Engineer: The target is a zinc finger DksA/TraR C4-type domain-containing protein from Sphingopyxis, possibly just one domain of it.

Target sequence: MHNLSEIRAGLVARLDRLAAQVERLESQQRVPLDDDSGEQAIEREDDETIDAQQSAAAAEMKAVRLAIARLDAGHYGLCTACGIPIDAARLEAVPHAAHCIECEREFGGG

Starting antibody Fv, with heavy (HC) and light (LC) chains each numbered sequentially: VH: EVQLVESGGGLVQPGGSLRLSCAASGFTVSDDYLHWVRKAPGKGLEWVARIFLAGGSKRYADSVKGRFTISADTSKNTAYLQMNSLRAEDTAVYYCSRDPITRFPGLDYWGQGTLVTVSS VL: DIQMTQSPSSLSASVGDRVTITCRASQDIGDELAWYQEKPGKAPKLLIYSDTTLESGVPSRFSGSRSGTDFTLTISSLQPEDFATYYCQQGFITRFTFGQGTKVEIK

Computed backbone of the complex, before any changes:
Amino acid sequence: MHNLSEIRAGLVARLDRLAAQVERLESQQRVPLDDDSGEQAIEREDDETIDAQQSAAAAEMKAVRLAIARLDAGHYGLCTACGIPIDAARLEAVPHAAHCIECEREFGGG
Amino acid sequence: EVQLVESGGGLVQPGGSLRLSCAASGFTVSDDYLHWVRKAPGKGLEWVARIFLAGGSKRYADSVKGRFTISADTSKNTAYLQMNSLRAEDTAVYYCSRDPITRFPGLDYWGQGTLVTVSS
Amino acid sequence: DIQMTQSPSSLSASVGDRVTITCRASQDIGDELAWYQEKPGKAPKLLIYSDTTLESGVPSRFSGSRSGTDFTLTISSLQPEDFATYYCQQGFITRFTFGQGTKVEIK
Repeated sequence: MHNLSEIRAGLVARLDRLAAQVERLESQQRVPLDDDSGEQAIEREDDETIDAQQSAAAAEMKAVRLAIARLDAGHYGLCTACGIPIDAARLEAVPHAAHCIECEREFGGG
Repeated sequence: EVQLVESGGGLVQPGGSLRLSCAASGFTVSDDYLHWVRKAPGKGLEWVARIFLAGGSKRYADSVKGRFTISADTSKNTAYLQMNSLRAEDTAVYYCSRDPITRFPGLDYWGQGTLVTVSS
Repeated sequence: DIQMTQSPSSLSASVGDRVTITCRASQDIGDELAWYQEKPGKAPKLLIYSDTTLESGVPSRFSGSRSGTDFTLTISSLQPEDFATYYCQQGFITRFTFGQGTKVEIK
């Protein structure tokens, strides 16, 4: 298990990578494609995929920022719904996890 | 007490360059985002650029991309905005402001601003 | 970019009036919206962040609310120091956009 300083540094680095990912996705949306008859279909599929990737990045950036806030407040690793410690293995896989596995099932299934 | 002080504004010809500085005190420029926001005469607020002080990632408004460069020197607790190829529409009061990563999105502290005038 | 459509662009009001200012985001931004007050010759001041959270030291007559992508700033009883220009700002994915501003003037 990493100490809190290492966990925080990892969360901050993740936030930076997500911000860079969003910038790359925005740049891809500016590049015109060839203007043959298939262009609109290909471009529309790319836009839907890019929109989904941006939405996922936004959600993760928010979750990471909230995890940093919990860490700075001394509450890292506690389920925000029930207050019970989140499993170490879950935090290793998802450092920004806000819920224990039990509460995660109740909130969205999973 | 958190303070941000901008400097480096002035009168410049179109096509010229200026470098703005934002000196921070009362916090370490290491974990927060730092932003430049401008207000042109008779216009509203316009976001210009930001830097993530921990990782160095940068973003720019389309109106300035390719012409402006944001940077920071953490040893001096200072951020910079290098402005090249200046245009009349860049005339504005330029503010730097802090965006703490734990209370996003909020620019909680602002400098007093520095005036940049680009004669056309 | 996410467009922030702020209305009205100006309004006239008297001390004691209830004032409402609206911003509409062009897409879902969740709660990533802030409100600022700007007075001539002074830097903007953060009033509200995360759509409804009042910044420390801001009077309780200021409040924020949201319905979908429509965000509202309310001043419940306007005071003389509240005559200013107000801006909303979205911060989705750390690329900021401001509304065009609402100037609140003395009637």

Analyst: All structures and binding effects here come from computer modelling rather than measurement.

Engineer: What happens with HC D31G, I101T, R103K and F104L?

Analyst: Predicted affinity decreases sharply, and no reliable pose emerges. In the starting design, HC D31 in CDR-H1 forms a salt bridge with target R8. In CDR-H3, I101 rests against target L15 and I68, F104 lies on target R65, and R103 only grazes it. Removing a charge and shrinking two hydrophobic side chains could each contribute.

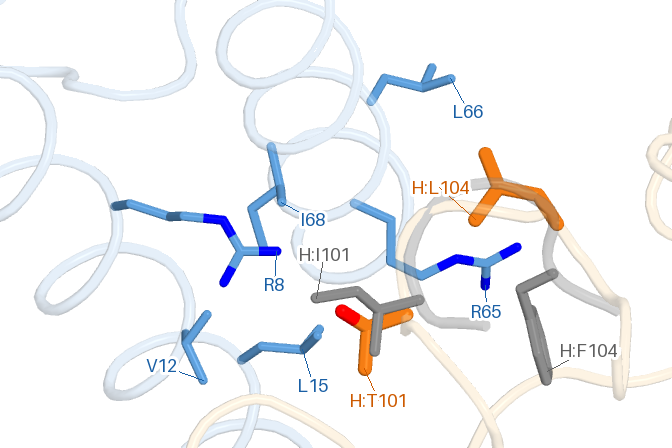
HC I101T and F104L near target L15, R65 and I68, with old side chains gray, new ones orange and target residues blue. The close-ups each come from a single predicted structure, whose polar contacts are dashed; the text counts only contacts that most of the models share.

Engineer: How about HC G55K and T102F with LC D31K and R95N?

Analyst: The calculation strongly disfavors this candidate and cannot place it with confidence. LC D31 normally pairs with target K62, so lysine may turn attraction into repulsion, while LC R95N removes a charge partner of target E26. Both HC mutations add bulk, at 55 beside target D16 and at 102 against target I68 and A69.

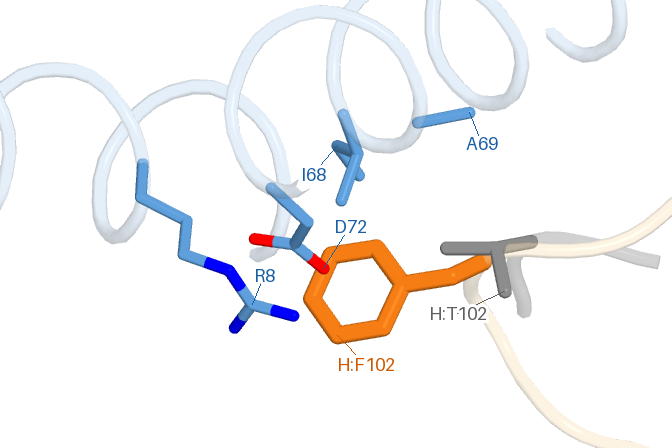
HC T102F, laid onto the earlier pose, near target I68, A69 and D72.

Engineer: And HC D31S with LC F92G?

Analyst: The predicted effect is strongly negative, with the binding position left uncertain. Serine cannot form a salt bridge with target R8, and glycine removes the CDR-L3 ring that covers target A58.

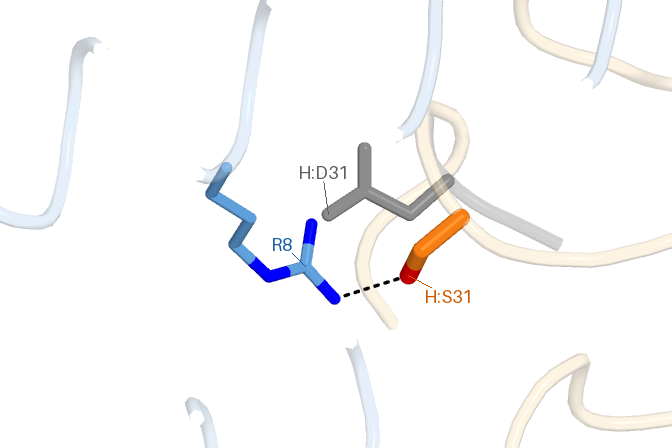
HC D31S beside target R8.

Engineer: What about HC D31Y and LC F92V at those same positions?

Analyst: Predicted affinity again falls steeply, without a dependable pose. Tyrosine has no charge for target R8, and valine may be too short to cover target A58. Since both positions change together, their effects cannot be separated.

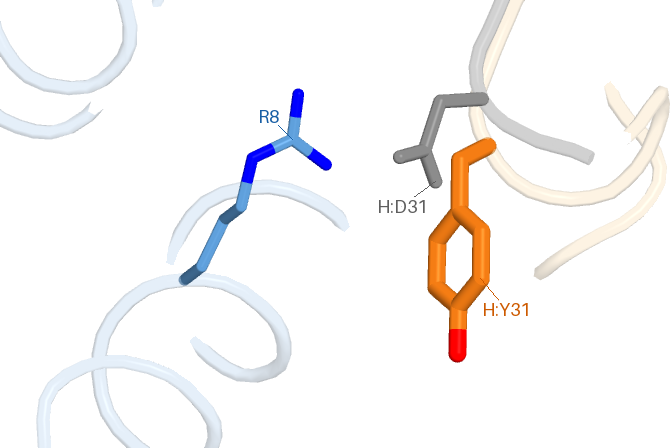
HC D31Y beside target R8.

Engineer: What do HC F52L, G55M, G56R and D99S do?

Analyst: Predicted affinity is essentially unchanged, so the starting design remains the running best. In CDR-H2, L52 only brushes the target where phenylalanine lay against target V12, L15 and D16. M55 now covers target V12, A13 and D16, perhaps compensating, while R56 finds no lasting partner.

HC S99 loses the salt bridge to target R65, but LC E32 takes it up. HC I101 shifts from target I68 toward V12 and loses its backbone hydrogen bond to target R65. The bridge from HC D31 to target R8 also disappears, so it seems dispensable here.

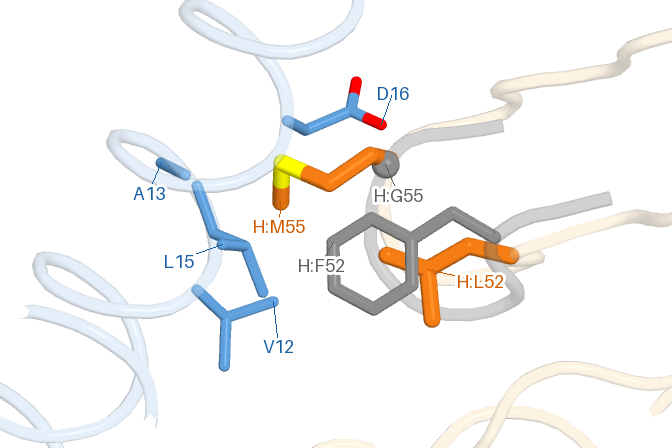
HC F52L and G55M near target V12, A13, L15 and D16.

Engineer: How do HC Y33A, G56D, S57T and K58I fare?

Analyst: They are heavily disfavored by the calculation, which yields no trustworthy arrangement. Alanine removes the ring touching target L15. D56 may put a negative charge near target D16, and threonine could disturb the hydrogen bond that HC S57 makes to that aspartate. HC K58 has only marginal contact with target E23 to lose.

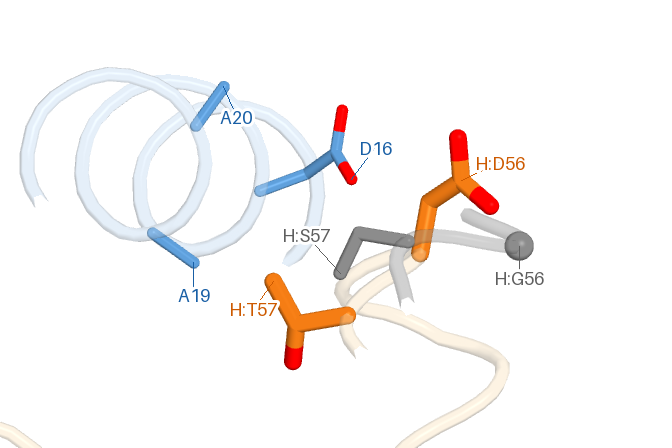
HC S57T and G56D near target D16, A19 and A20.

Engineer: Suppose we take HC R59K and D99L with LC F92A and I93L?

Analyst: Predicted affinity drops a long way, and the pose is unresolved. HC K59 keeps the charge that pairs with target E26, but HC L99 offers none to target R65. The LC mutations reshape the hydrophobic pair covering target V22 and A58, which may loosen that fit.

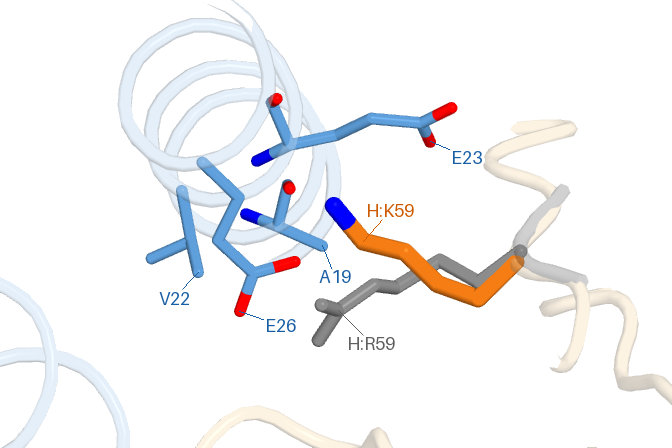
HC R59K, laid onto the earlier pose, near target V22, E23 and E26.

Engineer: What about HC I101P and R103N?

Analyst: The predicted effect is very negative, with no convincing pose. HC I101 contacts target L15 and I68 and hydrogen-bonds through its backbone to target R65. Proline shortens its reach and constrains the loop, making it the likelier cause, though HC R103N is not tested alone.

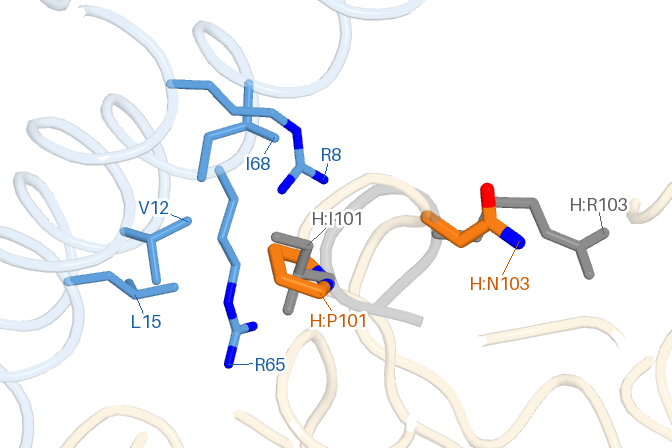
HC I101P and R103N near target L15, R65 and I68.

Engineer: And HC S57K, D99S and P100L with LC D31T?

Analyst: This candidate is strongly disfavored, and the model cannot settle on a placement. It removes acidic partners of both target R65 and K62, replaces the serine bonded to target D16, and may loosen CDR-H3 where P100's backbone meets target R65. HC D99S is tolerated in an earlier combination, so it may not explain this alone.

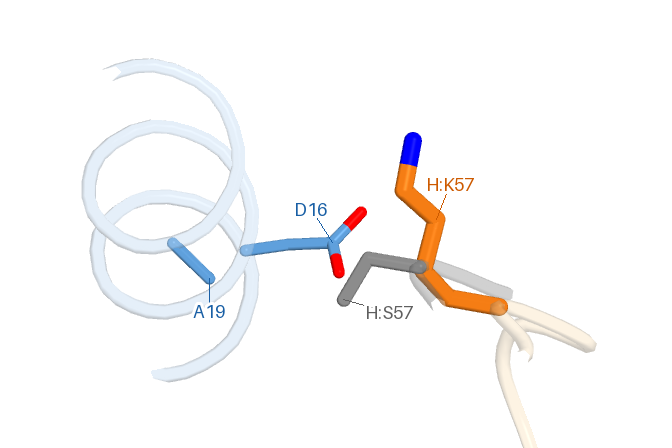
HC S57K near target D16 and A19.

Engineer: What comes of HC A54R with LC D31Q?

Analyst: Predicted affinity decreases greatly, and the pose is unreliable. Arginine puts a long, charged side chain where alanine just reaches the hydrophobic target V12. Glutamine can hydrogen-bond but cannot preserve the salt bridge to target K62. Either could be responsible.

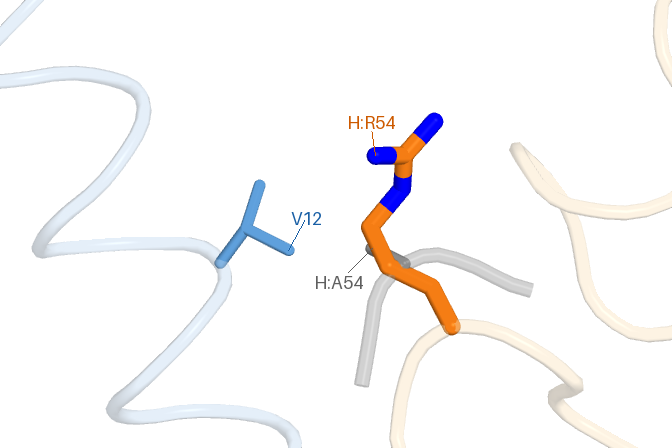
HC A54R beside target V12.

Engineer: How about HC Y33F and P100V?

Analyst: The predicted effect is about neutral, and neither mutation is kept. The ring at HC 33 switches from target L15 to R65, while HC V100 retains the backbone hydrogen bond to R65, which evidently does not require proline. LC T94 gains contact with target M61, but HC F52 leaves target V12 and LC F92 leaves target A58, perhaps an even trade.

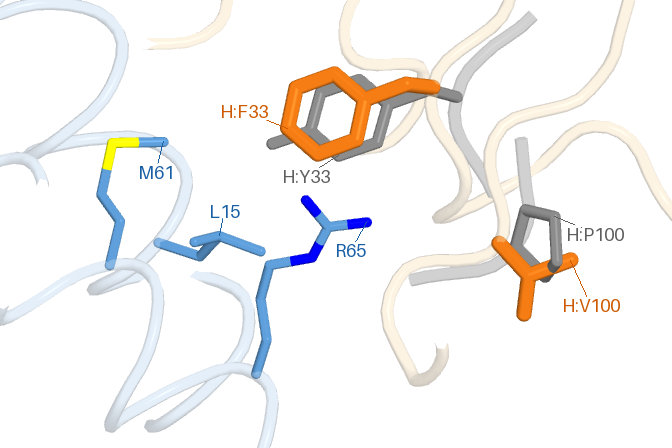
HC Y33F and P100V near target L15, M61 and R65.

Engineer: What happens with HC A54S, G55V and D99E plus LC F92Y?

Analyst: Predicted affinity increases substantially, and this becomes the running best, with all four mutations carried forward. HC V55 rests against target D16, which glycine hardly reaches. HC E99 keeps the salt bridge to target R65 with a longer side chain, LC Y92 still covers target A58, and HC S54 remains at the edge of target V12.

Added packing with charge and ring preserved may help, but such modest contact changes do not fully explain the gain or single out a mutation.

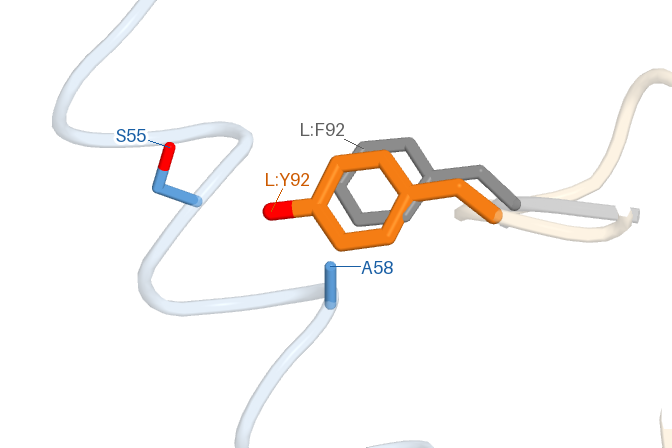
LC F92Y near target S55 and A58.

Engineer: From there, what do HC S54D and F104Y with LC D31G and T94N do?

Analyst: The predicted effect is severely negative, leaving no credible pose. In the running best, HC F104 lies across target K62, R65 and L66, where an added hydroxyl may fit poorly. LC D31G removes the charge facing target K62. HC 54 and LC 94 also become more polar beside hydrophobic residues, target V12 and target V22 and M61 respectively.

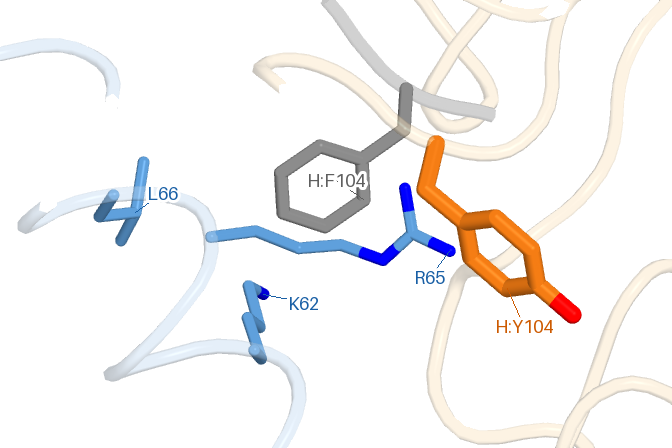
HC F104Y near target K62, R65 and L66.

Engineer: And HC I101L, T102S and F104P with LC Y92F?

Analyst: Predicted affinity decreases, so the running best stands. HC L101 keeps target I68 but loses L15 and the backbone hydrogen bond to R65. HC S102 holds only target A69, and HC P104 merely skims target R65. LC F92 still covers target A58, while HC R59 swaps its salt bridge from target E26 to E23. Thinner packing across CDR-H3 as a whole is a plausible cause.

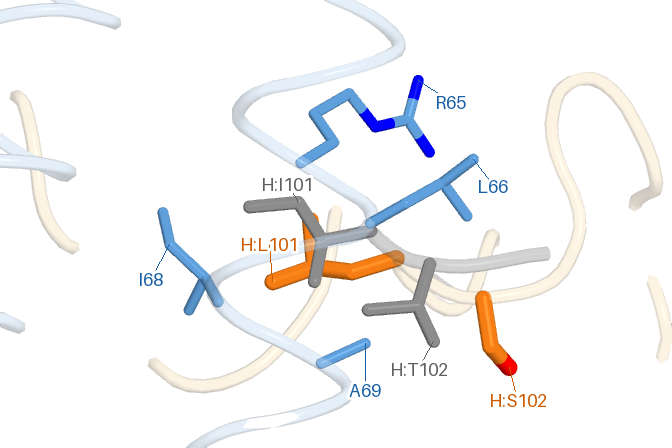
HC I101L and T102S near target R65, I68 and A69, with the old binder laid onto the new pose.

Engineer: What about HC D31W, S57V, E99Y and F104V?

Analyst: The calculation disfavors them by a wide margin and gives no firm pose. In the running best, HC D31 has no stable contact and S57 hardly meets target D16. The more direct changes are around target R65, where HC 99 loses its charge and HC 104 its ring, though the bulky tryptophan could also interfere.

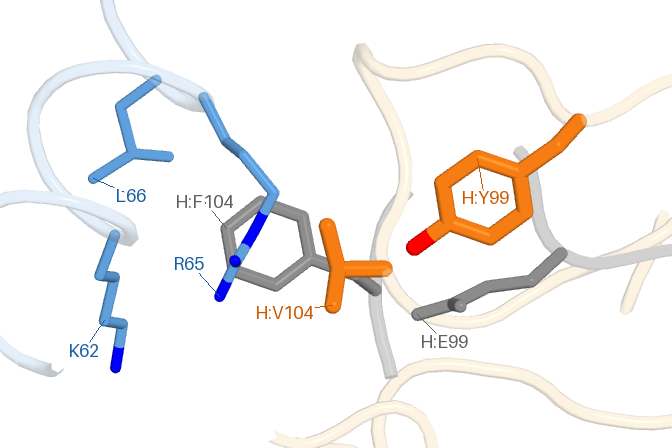
HC F104V and E99Y near target K62, R65 and L66.

Engineer: How do HC R59V and T102I with LC T94W and R95Y fare?

Analyst: Predicted affinity falls markedly, despite several new contacts. LC W94 lies against target V22, Q54 and A58. LC Y95 hydrogen-bonds to target E26 and R30, removing a positive charge near R30, and HC I102 keeps target I68 and A69. However, HC V59 gives up target E23 and the salt bridge to E26, and LC Y92 comes off target A58, possibly displaced by tryptophan. The contacts alone do not account for so large a drop.

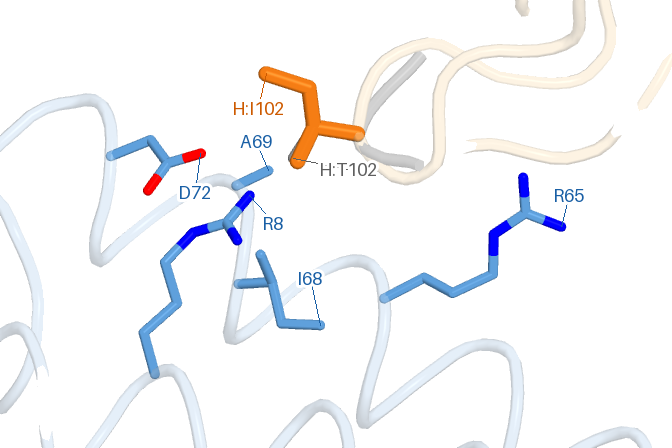
HC T102I near target I68, A69 and D72.

Engineer: What does HC E99G with LC Y92Q give?

Analyst: A strongly negative predicted effect, with the pose in doubt. Glycine cannot pair with target R65, and glutamine replaces the ring over target A58 with a flexible polar group. Every candidate lacking an aromatic residue at LC 92 fares badly, which suggests the ring matters, although other mutations always accompany its loss.

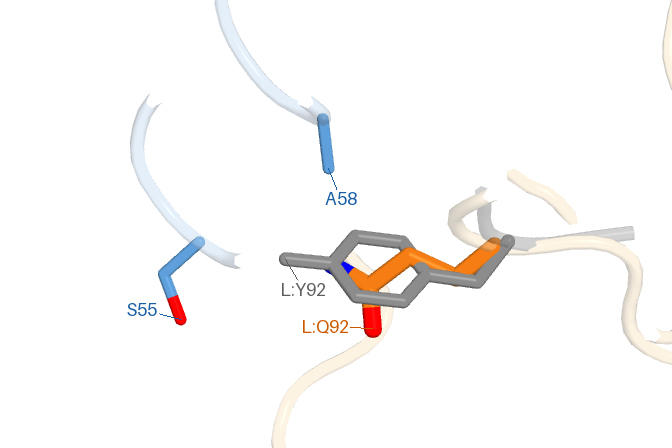
LC Y92Q near target S55 and A58.

Engineer: And HC F104P with LC G30N?

Analyst: This pair is favored by the calculation and becomes the running best. In CDR-L1, where glycine has no lasting contact, N30 nestles against target S55 and hydrogen-bonds to its side chain and backbone. HC P104 keeps only target K62, but the pose shifts: HC P105 meets target R65, and the backbone hydrogen bond to R65 passes from HC I101 to R103. LC D1 gains a backbone hydrogen bond with target E26 as HC R59 loses its salt bridge there.

HC F104P also appears in a disfavored candidate, so its effect may depend on context. The asparagine is a plausible contributor, but is not tested alone.

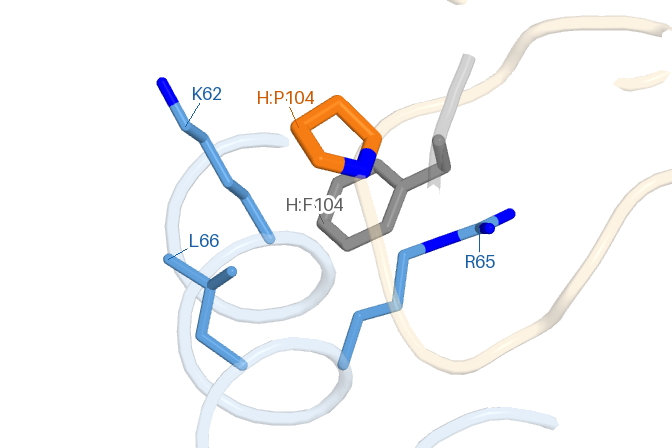
HC F104P near target K62, R65 and L66.

Engineer: Which design is best overall?

Analyst: That one, carrying HC A54S, G55V, D99E and F104P with LC G30N and F92Y. Its modelled interface is confident, and its predicted affinity is far above that of the starting design.

Final sequence: VH: EVQLVESGGGLVQPGGSLRLSCAASGFTVSDDYLHWVRKAPGKGLEWVARIFLSVGSKRYADSVKGRFTISADTSKNTAYLQMNSLRAEDTAVYYCSREPITRPPGLDYWGQGTLVTVSS VL: DIQMTQSPSSLSASVGDRVTITCRASQDINDELAWYQEKPGKAPKLLIYSDTTLESGVPSRFSGSRSGTDFTLTISSLQPEDFATYYCQQGYITRFTFGQGTKVEIK

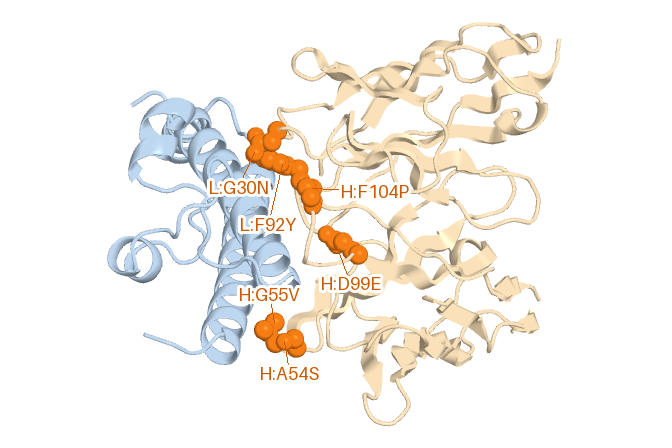
The whole final complex, with the target pale blue, the binder pale orange and side chains that differ from the start as orange spheres.

Engineer: What does this target want from a binder?

Analyst: The predictions favor close packing on its helices, supported by acidic partners for its basic residues. HC I101 and T102 cover target L15, I68 and A69 with branched side chains, while HC F52 and V55 lie against target V12 and D16, and HC S57 hydrogen-bonds to D16. Glutamate at HC 99 pairs with target R65, aspartate at LC 31 with K62, and aspartate at HC 62 with R30. Around target Q54, S55 and A58, the favored arrangement is an aromatic at LC 92, tyrosine in the best design, and hydrogen-bonding asparagine at LC 30, with LC I93 nearby on target V22.

The predictions argue against removing the LC 92 ring, neutralizing or reversing LC D31, trimming several CDR-H3 contacts together, or dropping the acid at HC 99 without another partner for target R65. The salt bridges to target R8 and E26 appear less essential. Because every candidate combines mutations, these preferences remain inferences.